The target, a barstar (barnase inhibitor) domain-containing protein from Actinomycetes: MPWLQSGPLFRVHASAREQLDAFLNRHGYRRLDLDGHAMTSRSAAHLELARAFGFPDYYGENWDAFDESFEDVIEQHASGLVAVVWNHMNVSAGLAPATTVEVGCALLDKRATPLDVFAVGDGDDFDRP

The starting design, a 70-residue minibinder: SPEDEGESPEERKKKYNRELAEFFIDVLRKYLEGKGGMEKFKKMKKIIEKLSSMEVRSLVVVVFDLLQIL

A model of the two together, with the target as the first chain:
Amino acid sequence: MPWLQSGPLFRVHASAREQLDAFLNRHGYRRLDLDGHAMTSRSAAHLELARAFGFPDYYGENWDAFDESFEDVIEQHASGLVAVVWNHMNVSAGLAPATTVEVGCALLDKRATPLDVFAVGDGDDFDRP
Amino acid sequence: SPEDEGESPEERKKKYNRELAEFFIDVLRKYLEGKGGMEKFKKMKKIIEKLSSMEVRSLVVVVFDLLQIL
């Protein structure tokens, strides 16, 4: 599986999605899905993160708030592996590149936790099965 | 073509990519400065400036690769 060689942010081509799903299920990952189609502005990206991670209603749409809320979520999953599946990442990268970089930075800053990021997309930047 | 004035499609894409690269550098500077990553930022800035001809979605991917290595 070539898409497993370059983590903790892995670039998975959409054609390998079933292989990815089987891998996550076999290894017991708690799965949190992001939809790149919904992440075309900074505010929309924060709302998508809040939805996917289950942040509370008072979540401030800023990266300090993300760091605090993320710690709460990870404490609730302390005994297991968490996978962020970033669907259609090529779409957010094309339409909102600055926002996409900010999100990636925020997630990669958490790589010392048991969190892996699987960015799924089309095109030659993503690894095929 | 003598009717081809201004920017070609390739020239317009390259200009857009340069402007986005500068924007990426500014965003990453703010993020990494707050995390004590200014040495990483300086290395990343030099690499991003050299890759301004890439498609924007590919440049995002390069930025993620750099963050994982540097």

The site centred on a helical, largely nonpolar stretch of the target from Met89 to Asp109, bordered by Leu9 and Arg11 on a strand and Asp125 in a loop. The binder's first helix lay along target residues Pro97 to Asp109, while its third covered Ala93, Thr100 and Val101 and reached the strand and loop. All structures and binding outcomes here were computed by a predictive model, not measured.

## Candidate 1: Lys35 to Arg

Binder Lys35, on the first helix, formed a salt bridge with target Asp109. With Arg there, the candidate scored level with the start, which remained the working design. Arg kept the bridge and added another to target Asp67, for no predicted gain.

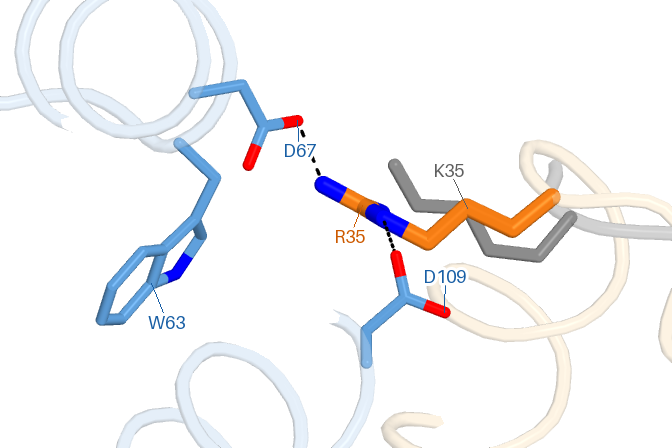
Lys35 to Arg, with the old side chain in gray, the new in orange, and target Trp63, Asp67 and Asp109 in blue. Here and below, any dashes link polar atoms that lie close in one sampled model; the description keeps to bonds found in a majority of the models.

## Candidate 2: Leu20 to Val

Leu20, earlier in the same binder helix, rested against target Pro97. The Val candidate scored far above the start and became the working design. Val touched the same proline, so the contacts did not explain the gain, though a shorter side chain may have fitted the ring more easily.

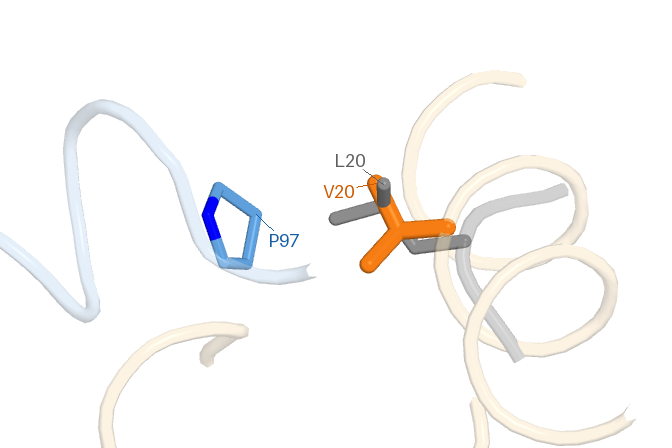
Leu20 to Val beside target Pro97.

## Candidate 3: Phe64 to His

On the binder's third helix, Phe64 sat among target Leu9, Trp86, Met89, Thr100, Val101 and Gly104. His scored far below the working design, and the model could not place the binder reliably. A smaller, polar ring probably filled this greasy pocket poorly and buried nitrogens that needed hydrogen-bond partners.

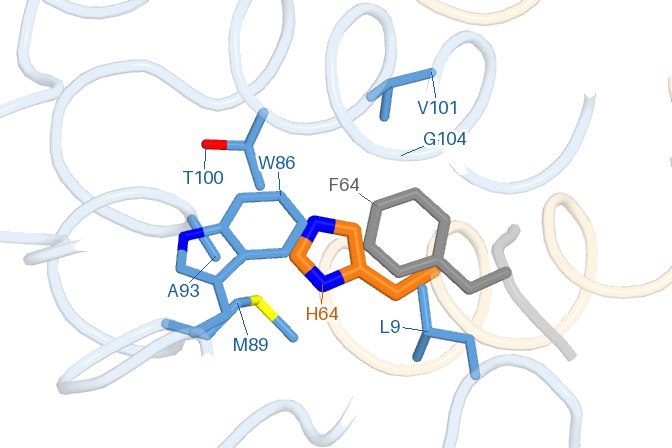
Phe64 to His, overlaid on the earlier pose, among target residues including Leu9, Trp86, Met89 and Val101.

## Candidate 4: Tyr31 to Leu

Binder Tyr31 lay against target Cys105 and Asp109 and hydrogen-bonded to the Cys105 backbone. The edit to Leu scored far below the working design, leaving the binding mode uncertain. Leu lacked the ring's reach and its hydroxyl, and either loss could have mattered.

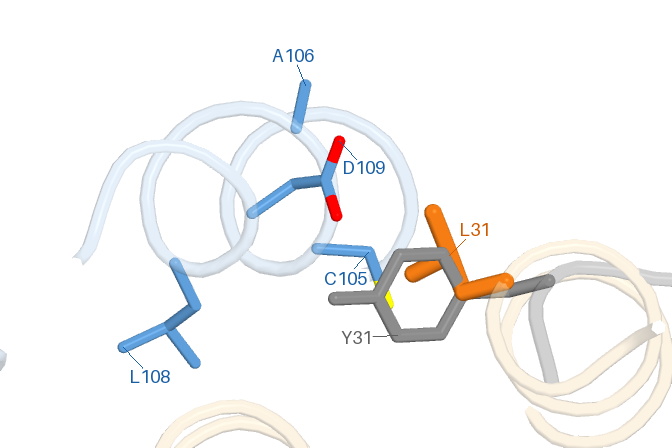
Tyr31 to Leu, overlaid on the earlier pose, near target Cys105 and Asp109.

## Candidate 5: Leu67 to Pro

Late in the third helix, binder Leu67 touched target Leu108. With Pro, the candidate scored far below the working design and yielded no dependable complex. Proline cannot donate a backbone hydrogen bond, so it probably distorted the segment carrying binder Phe64 and Gln68.

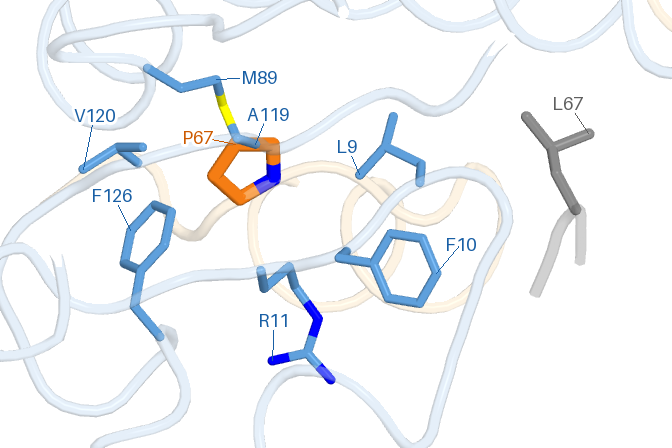
Leu67 to Pro, overlaid on the earlier pose, with target Leu9, Phe10, Arg11 and Met89.

## Candidate 6: Val56 to Pro

Early in the third helix, binder Val56 contacted target Pro97. This candidate scored above the working design, and the edit was carried forward alongside Val20. The new ring met the same target residue. Proline is usually well tolerated near the start of a helix, and here it may have steadied the backbone while keeping a nonpolar contact.

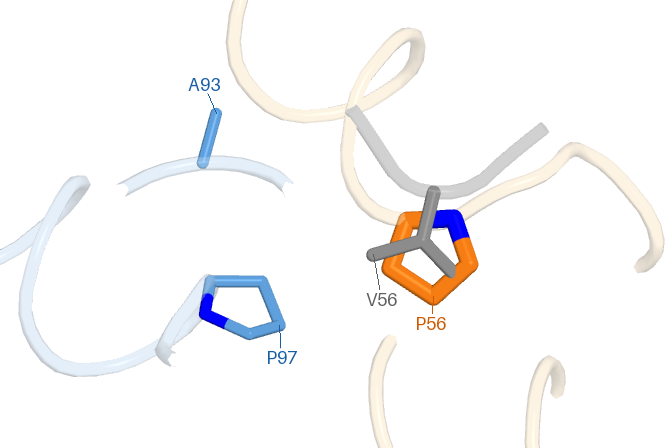
Val56 to Pro beside target Ala93 and Pro97.

## Candidate 7: Lys35 to Arg

In the binder carrying Val20 and Pro56, Lys35 lay against target Asp109 and paired with its charge. Arg in this setting scored far below the working design. The salt bridge survived and only the packing against Asp109 disappeared, which hardly accounted for so large a drop.

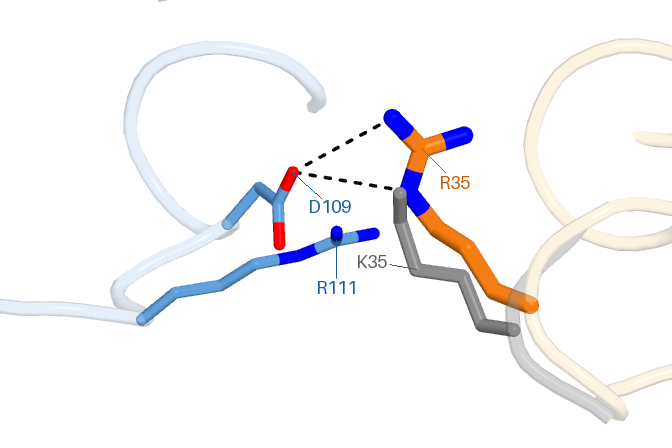
Lys35 to Arg near target Asp109 and Arg111.

## Candidate 8: Leu28 to Lys

Leu28, on the binder's first helix, only grazed target Cys105. The Lys version scored far below the working design, with no trustworthy placement on the target. Although the old contact was slight, a charge so near the nonpolar face may have been costly to bury, or may have disturbed the binder's own packing.

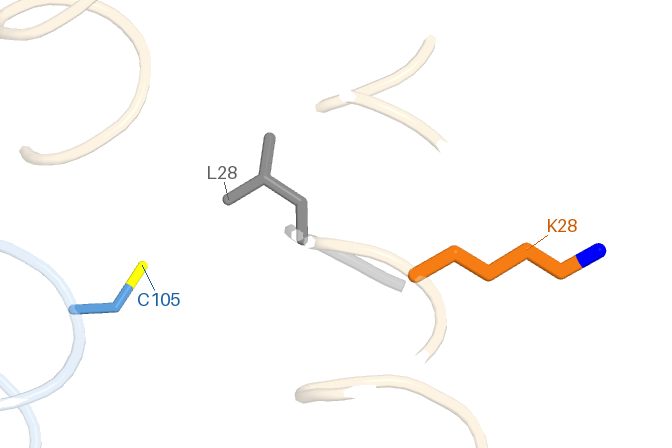
Leu28 to Lys, overlaid on the earlier pose, near target Cys105.

## Candidate 9: Lys35 to Gly

This edit removed the binder side chain that leaned on target Asp109 and formed a salt bridge with it. The candidate scored far below the working design, and its position on the target was unresolved. The lost contact may have contributed, as may glycine's tendency to loosen a helix.

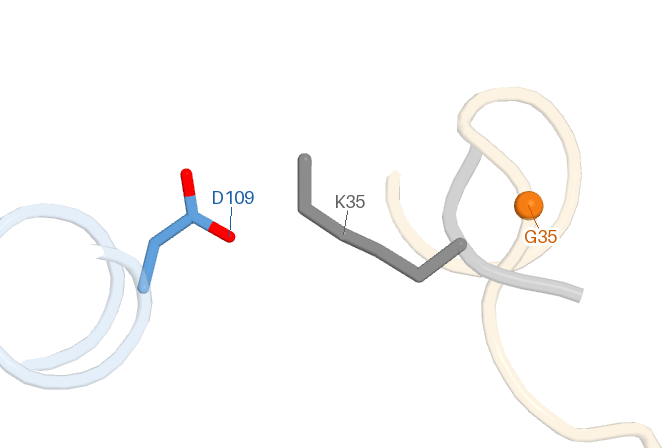
Lys35 to Gly, overlaid on the earlier pose, near target Asp109.

## Candidate 10: Val60 to Asp

From the third helix, binder Val60 nestled among target Ala93, Pro97, Thr100 and Val101. Asp scored far below the working design, and no reliable arrangement emerged. The likely cost was stripping water from a carboxylate in a patch with no positive charge to balance it.

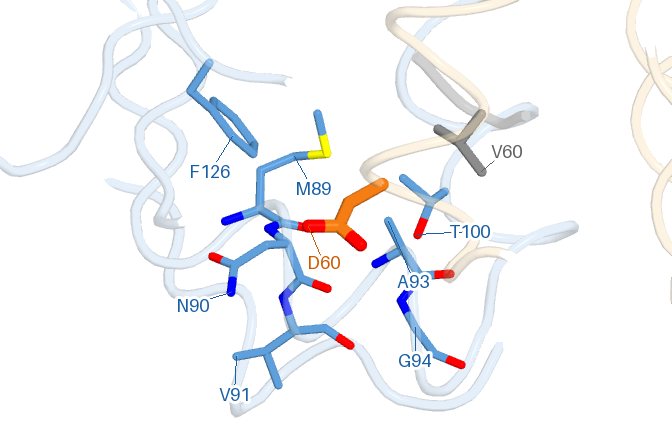
Val60 to Asp, overlaid on the earlier pose, with target Met89, Ala93, Gly94 and Thr100.

## Candidate 11: Gln68 to Leu

Binder Gln68 hydrogen-bonded to the backbone of target Leu9 and touched both Leu9 and Leu108. With Leu in its place, the candidate scored far below the working design. The new side chain reached only target Pro8. The amide had probably anchored this end of the helix to the strand, which a hydrocarbon could not do in the same way.

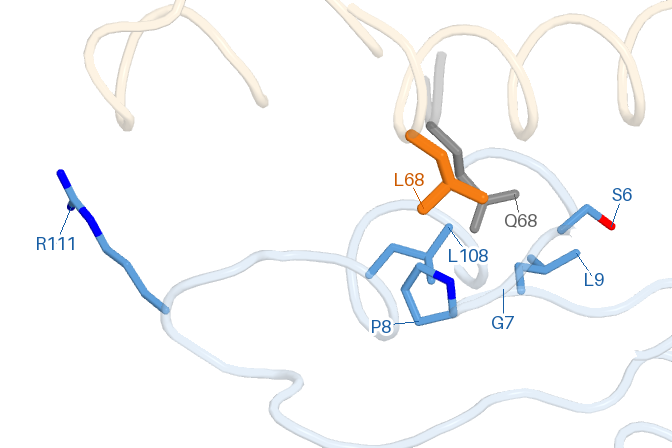
Gln68 to Leu near target Pro8, Leu9 and Leu108.

## Candidate 12: Phe23 to Glu

Phe23, on the binder's first helix, made only glancing contact with target Ala98. The Glu candidate scored far above the working design, so Glu23 joined Val20 and Pro56. It settled against Ala98 without forming a salt bridge to the target. A flexible, polar residue may have suited this edge position better than a bulky ring, though the contacts alone did not explain the size of the gain.

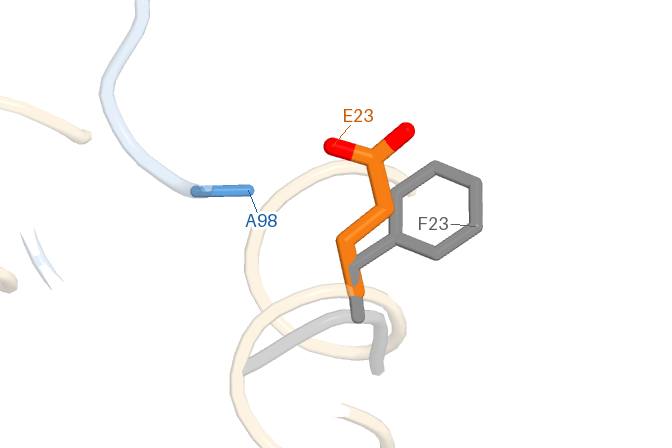
Phe23 to Glu beside target Ala98.

## Candidate 13: Lys35 to Arg

With Glu23 in place, binder Lys35 still touched and paired with target Asp109. Arg scored about even with the working design and was not kept. It turned to target Asp64 and Asp67 for salt bridges, and lay against target Trp63 while hydrogen-bonding to its backbone. Binder Tyr31 gained contact with target Trp63 and Ala106, and target Val101 met binder Leu28 but lost binder Val60. These exchanges may have cancelled out.

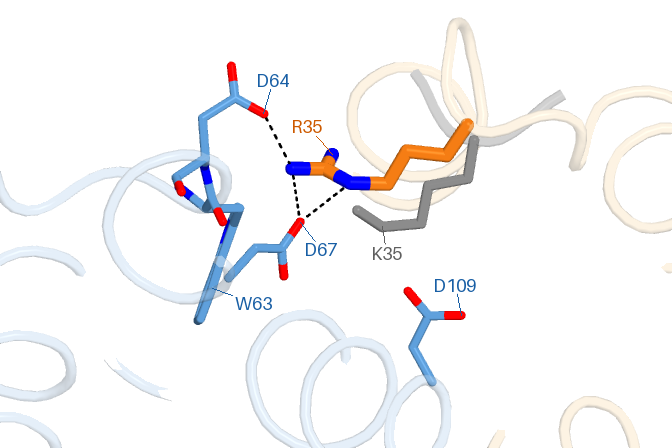
Lys35 to Arg, with the old binder overlaid on the new pose, near target Trp63, Asp64, Asp67 and Asp109.

## Candidate 14: Gly37 to Glu

Gly37, on the binder's second helix, had no consistent contact with the target. The Glu candidate scored level with the working design, which stayed unchanged. Glu found no partner either, probably lying too far from the site to matter.

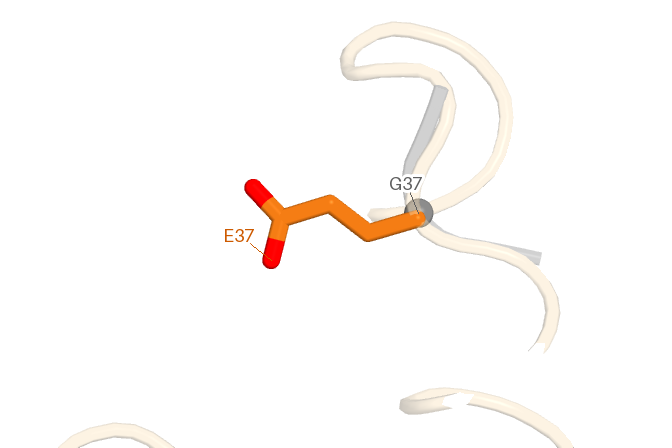
Gly37 to Glu, with no target residue close enough to draw.

## Candidate 15: Glu7 to Leu

Binder Glu7 sat in a loop, with no lasting hold on the target. Leu scored on a par with the working design and was set aside. It also stayed clear of the interface, which likely explained why losing the charge made little difference.

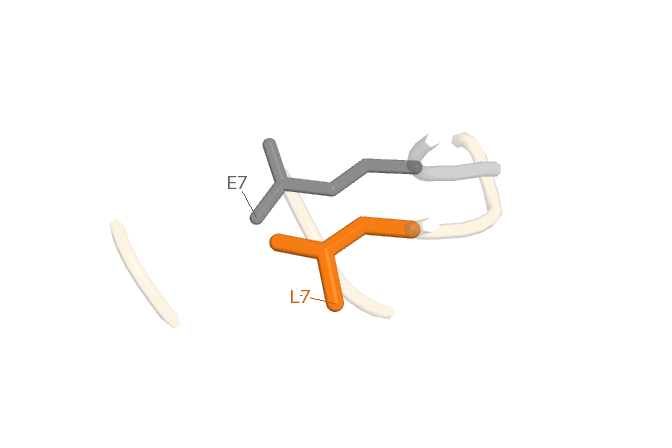
Glu7 to Leu, with no target residue in range.

## Candidate 16: Leu67 to Phe

This edit enlarged the binder residue resting on target Leu108. It scored about the same as the working design, and Leu was retained. Phe spread across target Cys105, Leu108 and Asp109, while binder Val27, Leu28 and Tyr31 picked up target Ala98, Val101 and Trp63, respectively. However, binder Lys35 lost its bridge to target Asp109, and binder Val60 and Phe64 drew away from target Ala93 and Trp86. The larger ring appeared to redistribute the packing without improving it.

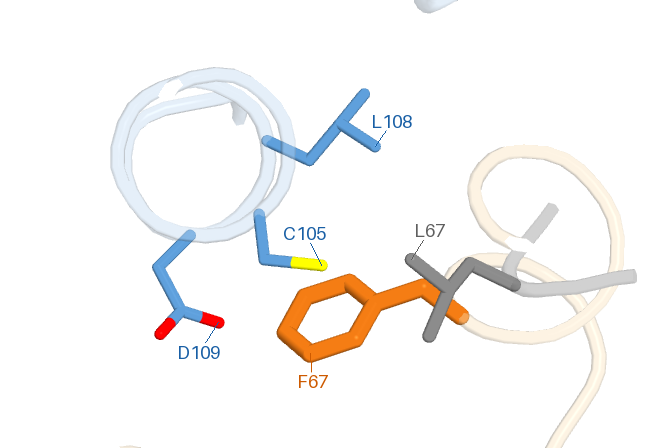
Leu67 to Phe beside target Cys105, Leu108 and Asp109.

## Candidate 17: Arg57 to Glu

Arg57, on the binder's third helix, leaned on target Ala93. The charge reversal scored level with the working design and was not adopted. Glu touched target Asn90, Ala93 and Gly94. None of these was charged, which may be why either sign served.

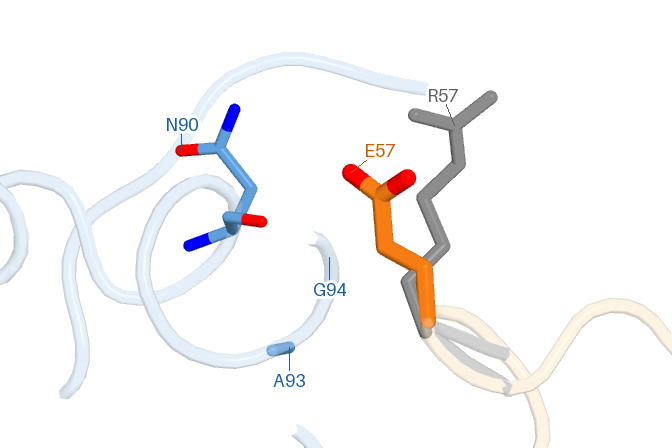
Arg57 to Glu near target Asn90, Ala93 and Gly94.

## Candidate 18: Leu28 to Val

Binder Leu28 now brushed target Val101 and Cys105. Val scored about even with the working design, so Leu stayed. The shorter side chain only skimmed target Val101, and binder Val63 lost its contact with that residue. Set beside the Lys result, this suggested that nonpolar character mattered more here than exact size.

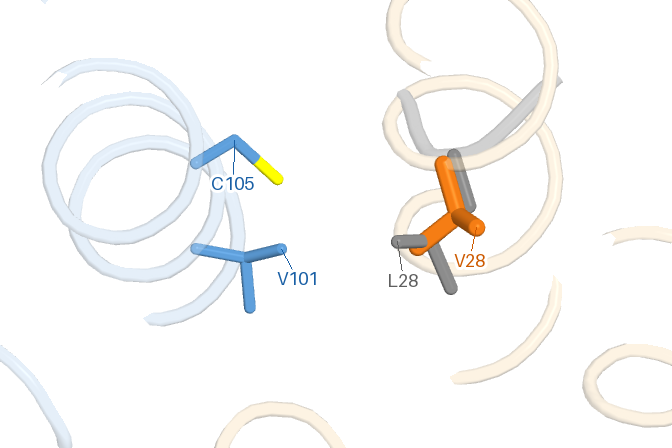
Leu28 to Val near target Val101 and Cys105.

## The best design and the target's preferences

The best design was candidate 12, which combined Leu20 to Val, Val56 to Pro and Phe23 to Glu. It scored far above the start, and its interface was predicted with confidence.

Its sequence: SPEDEGESPEERKKKYNREVAEEFIDVLRKYLEGKGGMEKFKKMKKIIEKLSSMEPRSLVVVVFDLLQIL

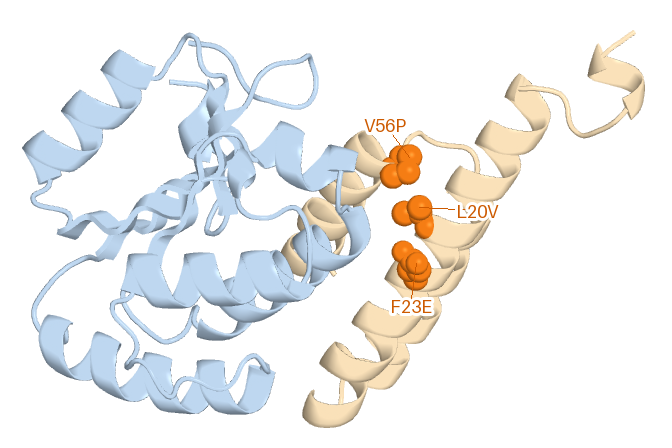
The final complex, with the target in pale blue, the binder in pale orange and the side chains that differ from the start as orange spheres.

The predictions favored a nonpolar core, with binder Phe64 in the pocket by target Leu9, Trp86 and Met89, and binder Val60 against target Ala93, Pro97 and Val101. Around it, they favored Tyr31 over target Cys105 and the Gln68 amide at the target's Leu9 backbone. Compact binder residues, Val20 and Pro56, suited target Pro97, and Glu23 was preferred to Phe beside target Ala98. Lys was the most dependable choice at binder position 35, where Arg tied or fell far behind depending on the rest of the sequence. Binder Phe24 also lay on the nonpolar face, and binder Ser58 and Asp65 paired with target Asp125 and Arg11, but these three were never varied.

On the binder, the predictions tolerated Leu or Val at 28, Leu or Phe at 67, and either charge at 57. They argued against Lys at 28, Asp at 60 and His at 64, all of which brought polarity into nonpolar surroundings, and against Leu at 31 or 68, Gly at 35 and Pro at 67. Extra contacts alone did not improve predicted binding.